Researcher: The target is a polymerase nucleotidyl transferase domain-containing protein from Micrococcales, possibly just one domain of it: MSNDVHAPFPAAIHLDLAAIARACERHHVARLSLFGSVLTDRFDPDRSDVDLLVEFAPNAERTFHALFALQDELEQIVGRPVDLVQARNLRNPYLIKSITSSARDLYAA

The starting nanobody, numbered sequentially along its chain, is: DVQLVESGGGVVQPGGSLRLSCVASGYAVRDMRMGWYRQAPGKEREKVAHIFVYGQTEYADSAKGRFTISRDESKNTVYLQMNSLRPEDTAAYYCRARPRGEWEGYWGQGTLVTVSS

In silico complex, binder last:
């Protein structure tokens, strides 16, 4: 029985995990996770965004520019519009619980 | 098609406040990535504030602590509350919306903010 929570999910999109890891390393990302509709049967591969949750390492540049530069790079890698959200900015406890209970890791440093 | 109409710009003294509004039609603001950009004369257009689909916000360093982006889903409107305005905030301010699943964003026509003594 496989318990690998890093497996691609869902089959409707292709994720180049090596390219993702390289981008995460360049940007000093500690953890990158999928969440939202991409993990559900509601995901429309033609119309839905890919929601990503990012945690930066302590030595990372966490500026506004750095966040959106990484988002743009990940969009090129994923081939879909990406909504890149910083974990540290989540404040709603119901949203935090929903995201963390269903999120799937793509990269961990 | 998404249409965006900005309003609320004007002339204000340093230290003053303005609230910009961006009324959207054609798509619900709760399902769009939206942001405010500004362009001062002779400068590149820059993003100053962003609101994610899930409601989280991010700000450029020049805006942190002074500007607040928010949305009102019942009015299909996104706001930029600008406090403690300075002459360097003088610019045309543009609303941008990027609906779920679309690569390209939509822009409003802009609203002018002038901060002068």
């Amino acid at each position: 029985m496989s318990n690998d929570v890093h497996a691609p999910f869902p089959a409707a999109i292709h994720l180049d995990l090596a390219a993702i890891a390289r981008a995460c390393e360049r940007h000093h990302v500690a953890r990158l996770s999928l969440f939202g509709s991409v993990l559900t049967d509601r995901f429309d591969p033609d119309r839905s965004d890919v929601d990503l949750l990012v945690e930066f390492a302590p030595n990372a540049e966490r500026t506004f520019h750095a966040l959106f530069a990484l988002q743009d790079e990940l969009e090129q890698i994923v081939g879909r519009p990406v909504d890149l959200v910083q974990a540290r900015n989540l404040r709603n406890p119901y949203l935090i619980k929903s995201i963390t209970s269903s999120a799937r890791d793509l990269y961990a440093a | 098609d998404v249409q965006l109409v900005e309003s609320g710009g004007g002339v204000v003294q340093p230290g003053g406040s303005l609230r910009l509004s961006c009324v959207a039609s054609g798509y619900a603001v709760r399902d769009m990535r939206m942001g405010w950009y500004r362009q001062a004369p002779g400068k590149e257009r820059e993003k100053v504030a962003h609101i994610f689909v899930y409601g989280q916000t991010e700000y450029a360093d020049s805006a942190k602590g002074r500007f607040t982006i928010s949305r009102d889903e019942s009015k299909n409107t996104v706001y930029l509350q600008m406090n403690s305005l300075r002459p360097e905030d003088t610019a045309a301010y543009y609303c941008r919306a990027r609906p779920r699943g679309e690569w390209e964003g939509y822009w409003g026509q802009g609203t002018l903010v002038t901060v002068s003594s």

Modeller: The structures here are computed rather than measured, so every effect on binding is a prediction.

Researcher: How does T57V in the binder's CDR2 look for binding?

Modeller: Unremarkable, with predicted binding about unchanged. Threonine only grazes target N89, and the similarly sized valine does the same, so the hydroxyl seems to contribute little. The starting sequence remains the working design.

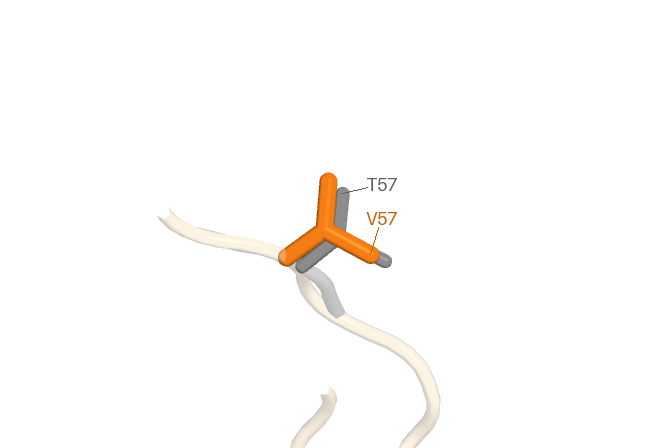
Close-up of T57V, with the old side chain gray and the new one orange; target residues, blue in close-ups, are too distant to appear. Here and below, any dashes link polar atoms that lie close in one sampled model; the description keeps to bonds found in a majority of the models.

Researcher: Would R98Y in CDR3 compromise the binder's hold?

Modeller: Yes, it is predicted to. The arginine forms a salt bridge with E75 on a target helix, which neutral tyrosine cannot replace. Losing that pairing is a plausible cause, though the candidate has no reliable pose. R98 stays.

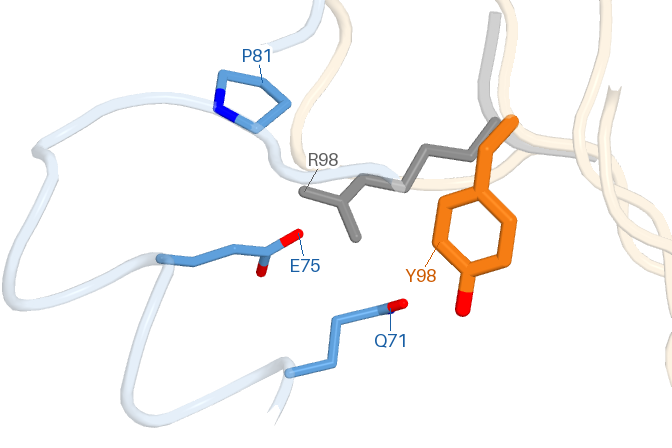
R98Y beside target Q71, E75 and P81.

Researcher: Does R33W/Y54F/G101P, spanning all three CDRs, make the binder stick better?

Modeller: No, predicted binding is worse, so none is kept. Binder R33 pairs with target D49 and E75, binder Y54 hydrogen-bonds to target D51, and the backbone of binder G101 bonds to target D49. The substitutions remove a charge, a hydroxyl and backbone flexibility at once. With the resulting pose uncertain, I cannot single one out.

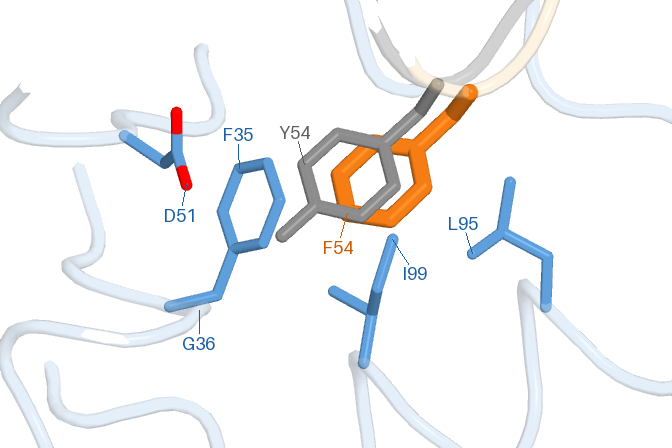
Y54F, overlaid on the earlier design's pose, near target F35, D51 and L95.

Researcher: For T57Y/Y59F/R98Y, which way does binding move?

Modeller: Downward in the prediction, with no dependable pose. Binder T57 and Y59 in CDR2 only brush target N89 and F64, while R98 supplies the salt bridge to target E75. R98Y is unfavorable alone and could account for this, leaving the other two unresolved. All three are dropped.

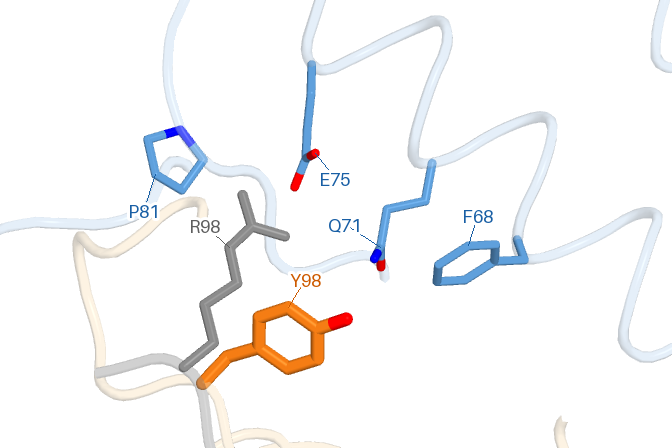
R98Y with target F68, Q71, E75 and P81.

Researcher: Does binding survive Q56L in CDR2 intact?

Modeller: No, it is expected to weaken. The glutamine rests against target V85 and L90, neighbors that might seem to suit leucine. The candidate cannot be placed with confidence, and the old contacts do not explain the loss. Q56 stays.

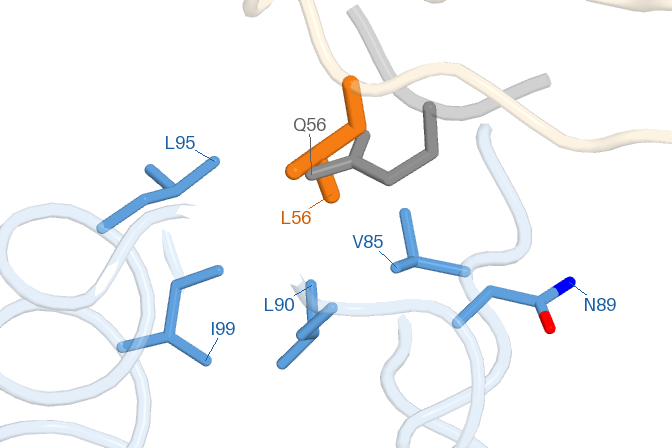
Q56L among target V85, N89 and L90.

Researcher: Does F52Y/Y54D/W103Q bind more tightly than the working design?

Modeller: No, less tightly by prediction, and it is set aside. In CDR2, F52 lies against target F68, L84 and V85, and Y54 against target F35, D51 and L95. In CDR3, W103 covers target E75 and the G79–P81 loop. Removing two rings and bringing an acid toward target D51 could each hurt, but the new pose is unresolved and the effects are inseparable.

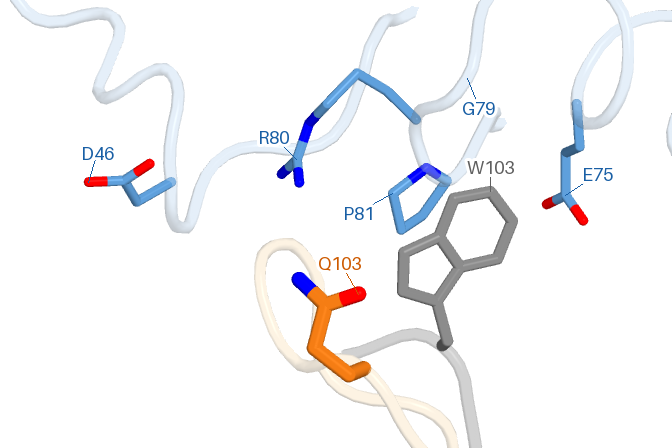
W103Q, superimposed on the earlier design's pose, near target E75, G79, R80 and P81.

Researcher: How does E58M in CDR2 look?

Modeller: Poor; modelled binding deteriorates. The glutamate leans on target F64 and L67 while hydrogen-bonding to target Q86 and N89. Methionine could offer the packing but hardly those bonds, which probably matters, although no trustworthy pose confirms it. E58 stays.

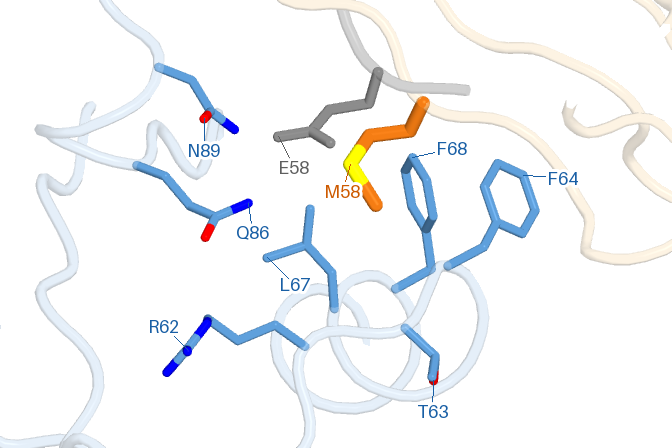
E58M near target F64, L67, Q86 and N89.

Researcher: Would R33K/V53P/W103H loosen the hold?

Modeller: Yes, it likely would, so none carries forward. Lysine keeps the charge of binder R33 but changes its bonding geometry near target D49 and E75. Proline constrains CDR2 where V53 skims target D83, and histidine offers the target's G79–P81 loop less surface than tryptophan. The pose is uncertain, and any of them could be responsible.

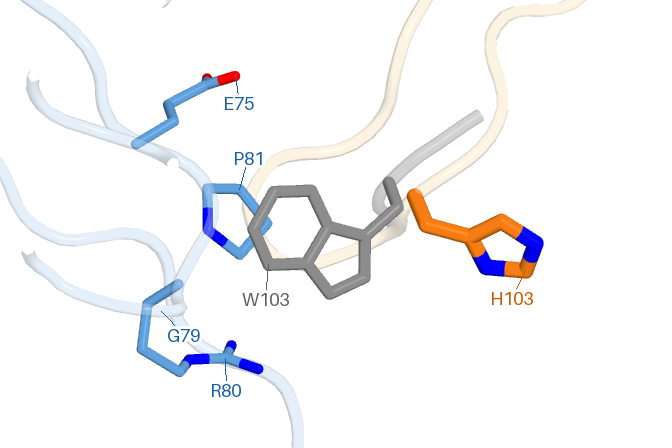
W103H, laid onto the earlier design's pose, beside target E75, G79, R80 and P81.

Researcher: Does Y59T in CDR2 make the binder stick better?

Modeller: Yes, it improves predicted binding. Tyrosine and threonine both make only marginal contact with target F64, so the contacts do not account for the gain. Y59T enters the working design.

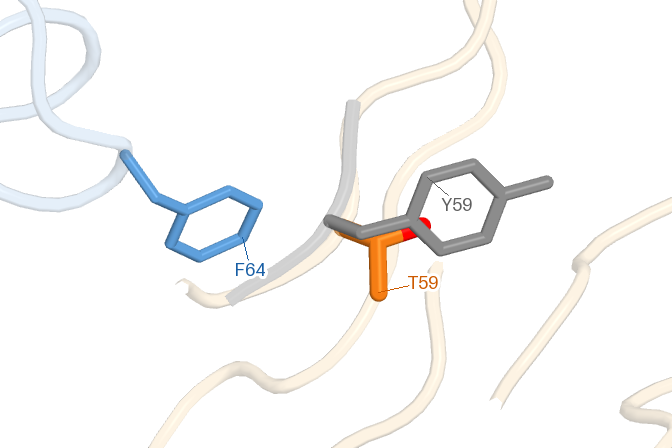
Y59T next to target F64.

Researcher: Which direction does binding take with W103F?

Modeller: Neither; the prediction is about level. Phenylalanine lies against the same target residues as tryptophan: E75, G79, R80 and P81. A smaller ring appears sufficient in this setting, but with no gain, W103 stays.

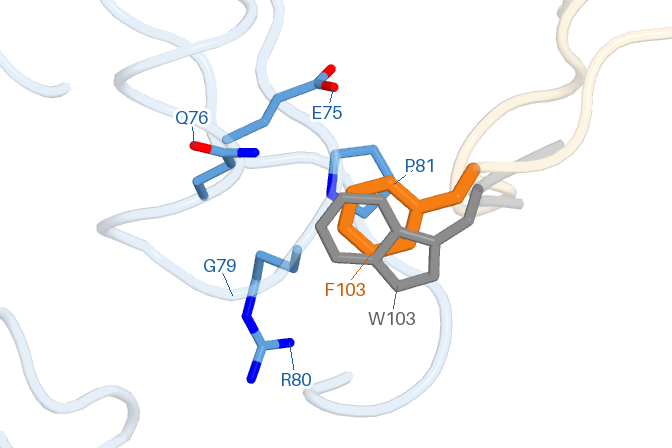
W103F against target E75, G79, R80 and P81.

Researcher: Does binding survive R33N in CDR1?

Modeller: Yes, and the predicted improvement is large. In the working design, the arginine forms salt bridges with target D49, E75 and D83 and bonds to the backbone of target V82. Asparagine simply hydrogen-bonds to D83 on the target strand. The lost contacts alone would suggest the opposite result. Perhaps a short, neutral side chain fits more easily, or avoids the cost of stripping water from a charge. R33N joins Y59T in the working design.

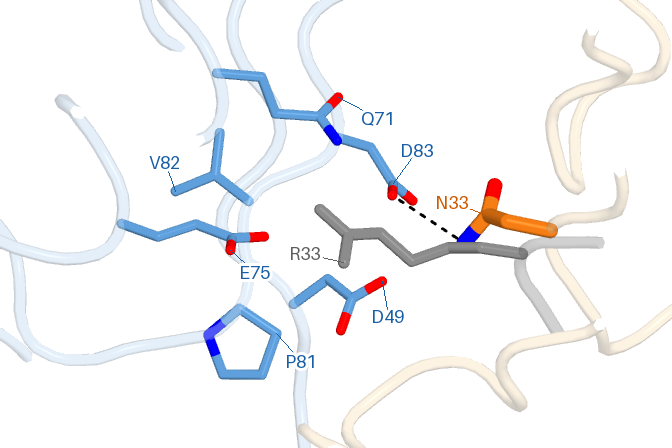
R33N with target D49, E75, V82 and D83.

Researcher: With N33 in place, does W103F bind more tightly than the working design?

Modeller: No, the model has it binding less tightly. Phenylalanine retains the target's G79–P81 loop but loses contact with target E75. Binder R98 also leaves E75 for target D49 and D83, while binder R100 settles against D49. This rearrangement may explain why a previously neutral substitution now costs something. W103 stays.

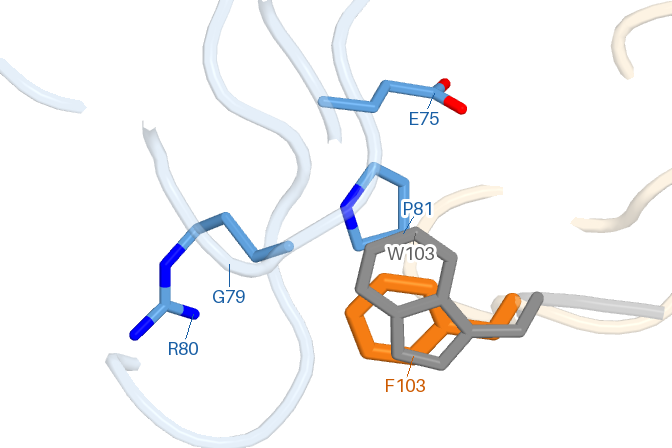
W103F near target E75 and the G79–P81 loop.

Researcher: How does the reversion T59Y look?

Modeller: Poor, with weaker binding predicted. Position 59 still only brushes target F64, but its neighbors shift. Binder F52 loses target L84 and V85, binder Q56 trades target L90 for N89, and binder H50 gains target F64. The effect seems indirect, through the seating of CDR2. T59 stays.

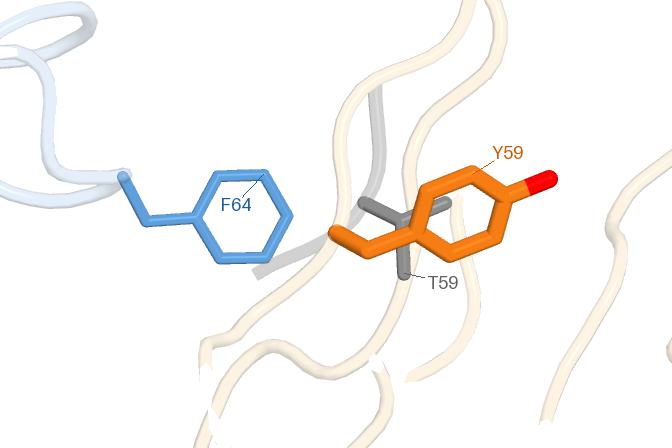
T59Y beside target F64.

Researcher: Would F52N/T59Y/W103F compromise the hold?

Modeller: Unlikely; the hold is predicted to tighten. Binder F52 packs against target F68, L84 and V85, whereas asparagine just grazes V85. Binder Y59 remains peripheral. Binder F103 gives up target G79 but keeps E75, R80 and P81, and binder R98 adds a hydrogen bond to the backbone of target V82.

T59Y and W103F are each unfavorable alone on this background, which hints at F52N or an interplay among them, but F52N is never isolated. All three carry forward, making the working design R33N/F52N/W103F relative to the start.

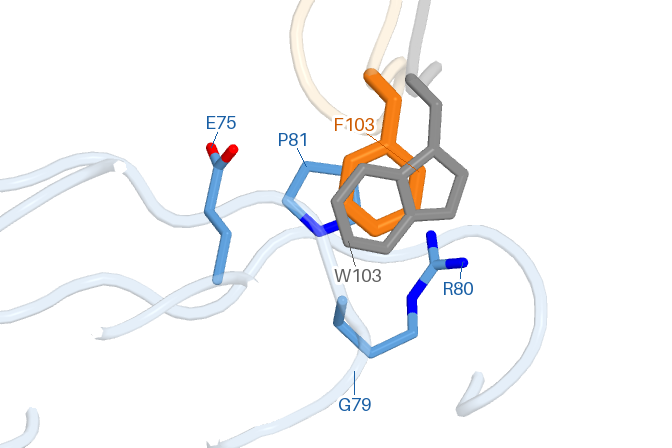
W103F, within the triple substitution, with target E75, G79, R80 and P81.

Researcher: Does R98K make the binder stick better?

Modeller: No, computed binding worsens. Lysine preserves the salt bridge to target E75 but loses the bond to the backbone of target V82. The backbone of binder G101 also switches from target R80 to D49. Charge alone seems insufficient: arginine's broad guanidinium group can engage both partners. R98 stays.

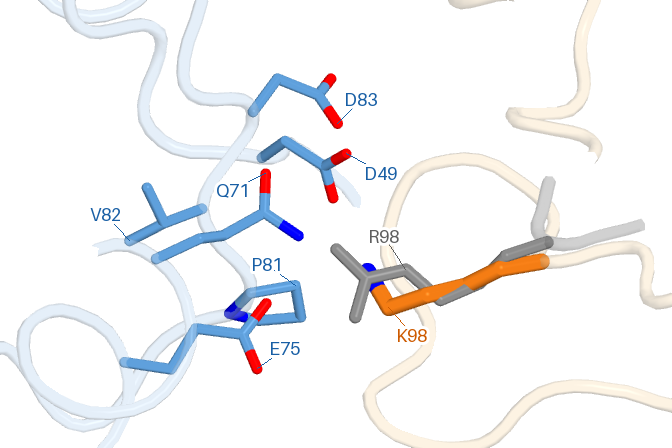
R98K near target D49, E75 and V82.

Researcher: For D31N/N33E/F103W, which way does binding go?

Modeller: No real change is predicted. Binder position 31 in CDR1 makes no lasting target contact either way. At binder position 33, the hydrogen bond to target D83 gives way to a close approach of like charges. Meanwhile, binder W103 regains target G79, and binder R100 packs against target D49. Added packing may offset repulsion, but these effects are not separated. The working design is unchanged.

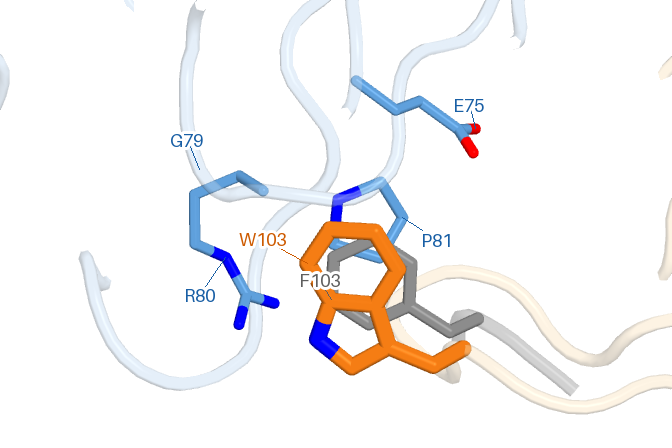
F103W against target E75, G79, R80 and P81.

Researcher: Does binding survive Y54F alone?

Modeller: Yes, essentially intact in the model. The ring keeps target F35 and V85, loses L95, and packs against D51 instead of hydrogen-bonding to it. Binder R100 and G101 pick up contacts with target D49. The hydroxyl appears dispensable here, but removing it brings no advantage, so Y54 stays.

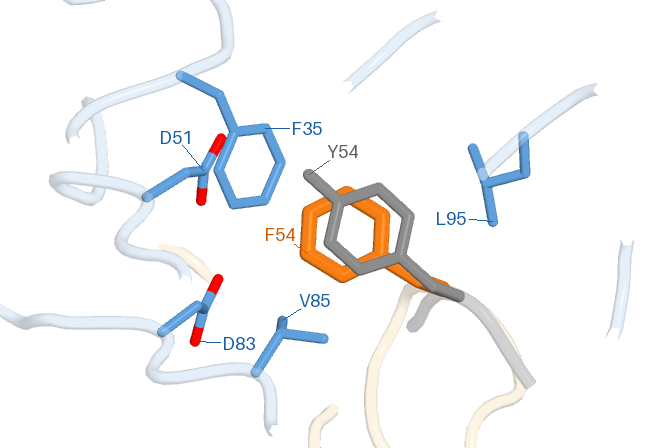
Y54F among target F35, D51, V85 and L95.

Researcher: Does H50Y in CDR2 bind more tightly than the working design?

Modeller: No, about as tightly by prediction. Either ring rests on target F68, which seems to accept both. The backbone of binder G101 gains a bond to target D49 without evident benefit. H50 stays.

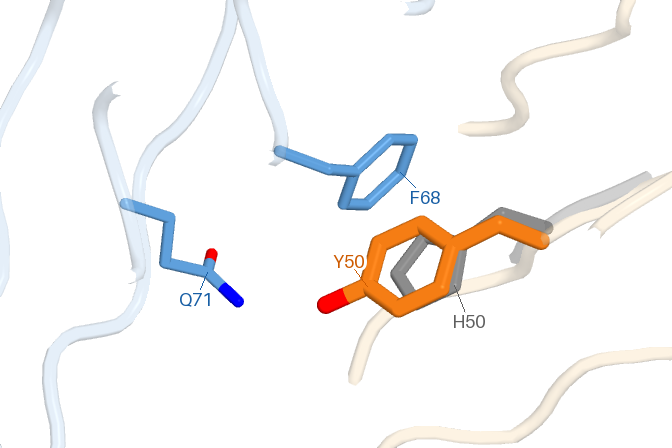
H50Y beside target F68 and Q71.

Researcher: Which design comes out best overall?

Modeller: R33N/F52N/W103F, with a confidently modelled interface and far better predicted binding than the start. Its sequence is: DVQLVESGGGVVQPGGSLRLSCVASGYAVRDMNMGWYRQAPGKEREKVAHINVYGQTEYADSAKGRFTISRDESKNTVYLQMNSLRPEDTAAYYCRARPRGEFEGYWGQGTLVTVSS

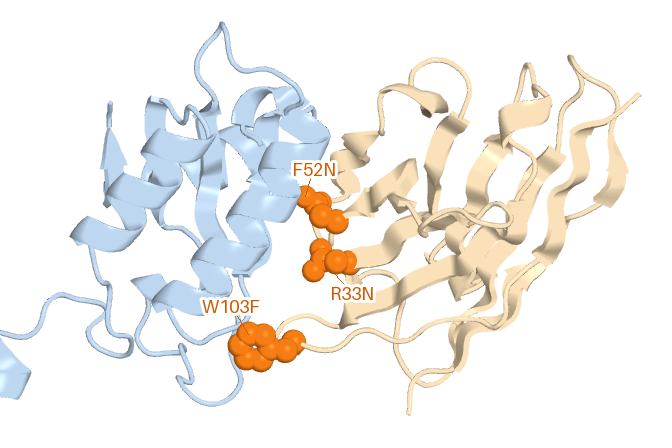
The whole final complex, with the target pale blue, the binder pale orange and side chains that differ from the start as orange spheres.

Researcher: What does this target want from a binder?

Modeller: Around the target's acidic residues, the predictions favor well-placed bonds over simply adding positive charge. Binder position 98 prefers arginine, reaching both target E75 and the V82 backbone, while binder R100 pairs with target D49 and D51. At binder position 33, small, neutral asparagine facing target D83 fares much better than arginine.

The target's helical F64 and F68 are covered by binder K47, H50, E58 and A60. Binder E58 and Q56 combine packing with polar bonds, the former to target Q86 and N89, the latter to the Q86 backbone. Aromatic rings appear to suit binder position 54, against target F35 and V85, and position 103, against target E75, R80 and P81.

The predictions argue against R98Y, R98K, Q56L and E58M. They also caution against judging binder positions 52, 59 and 103 independently, since substitutions that are unfavorable alone can belong to a favorable combination.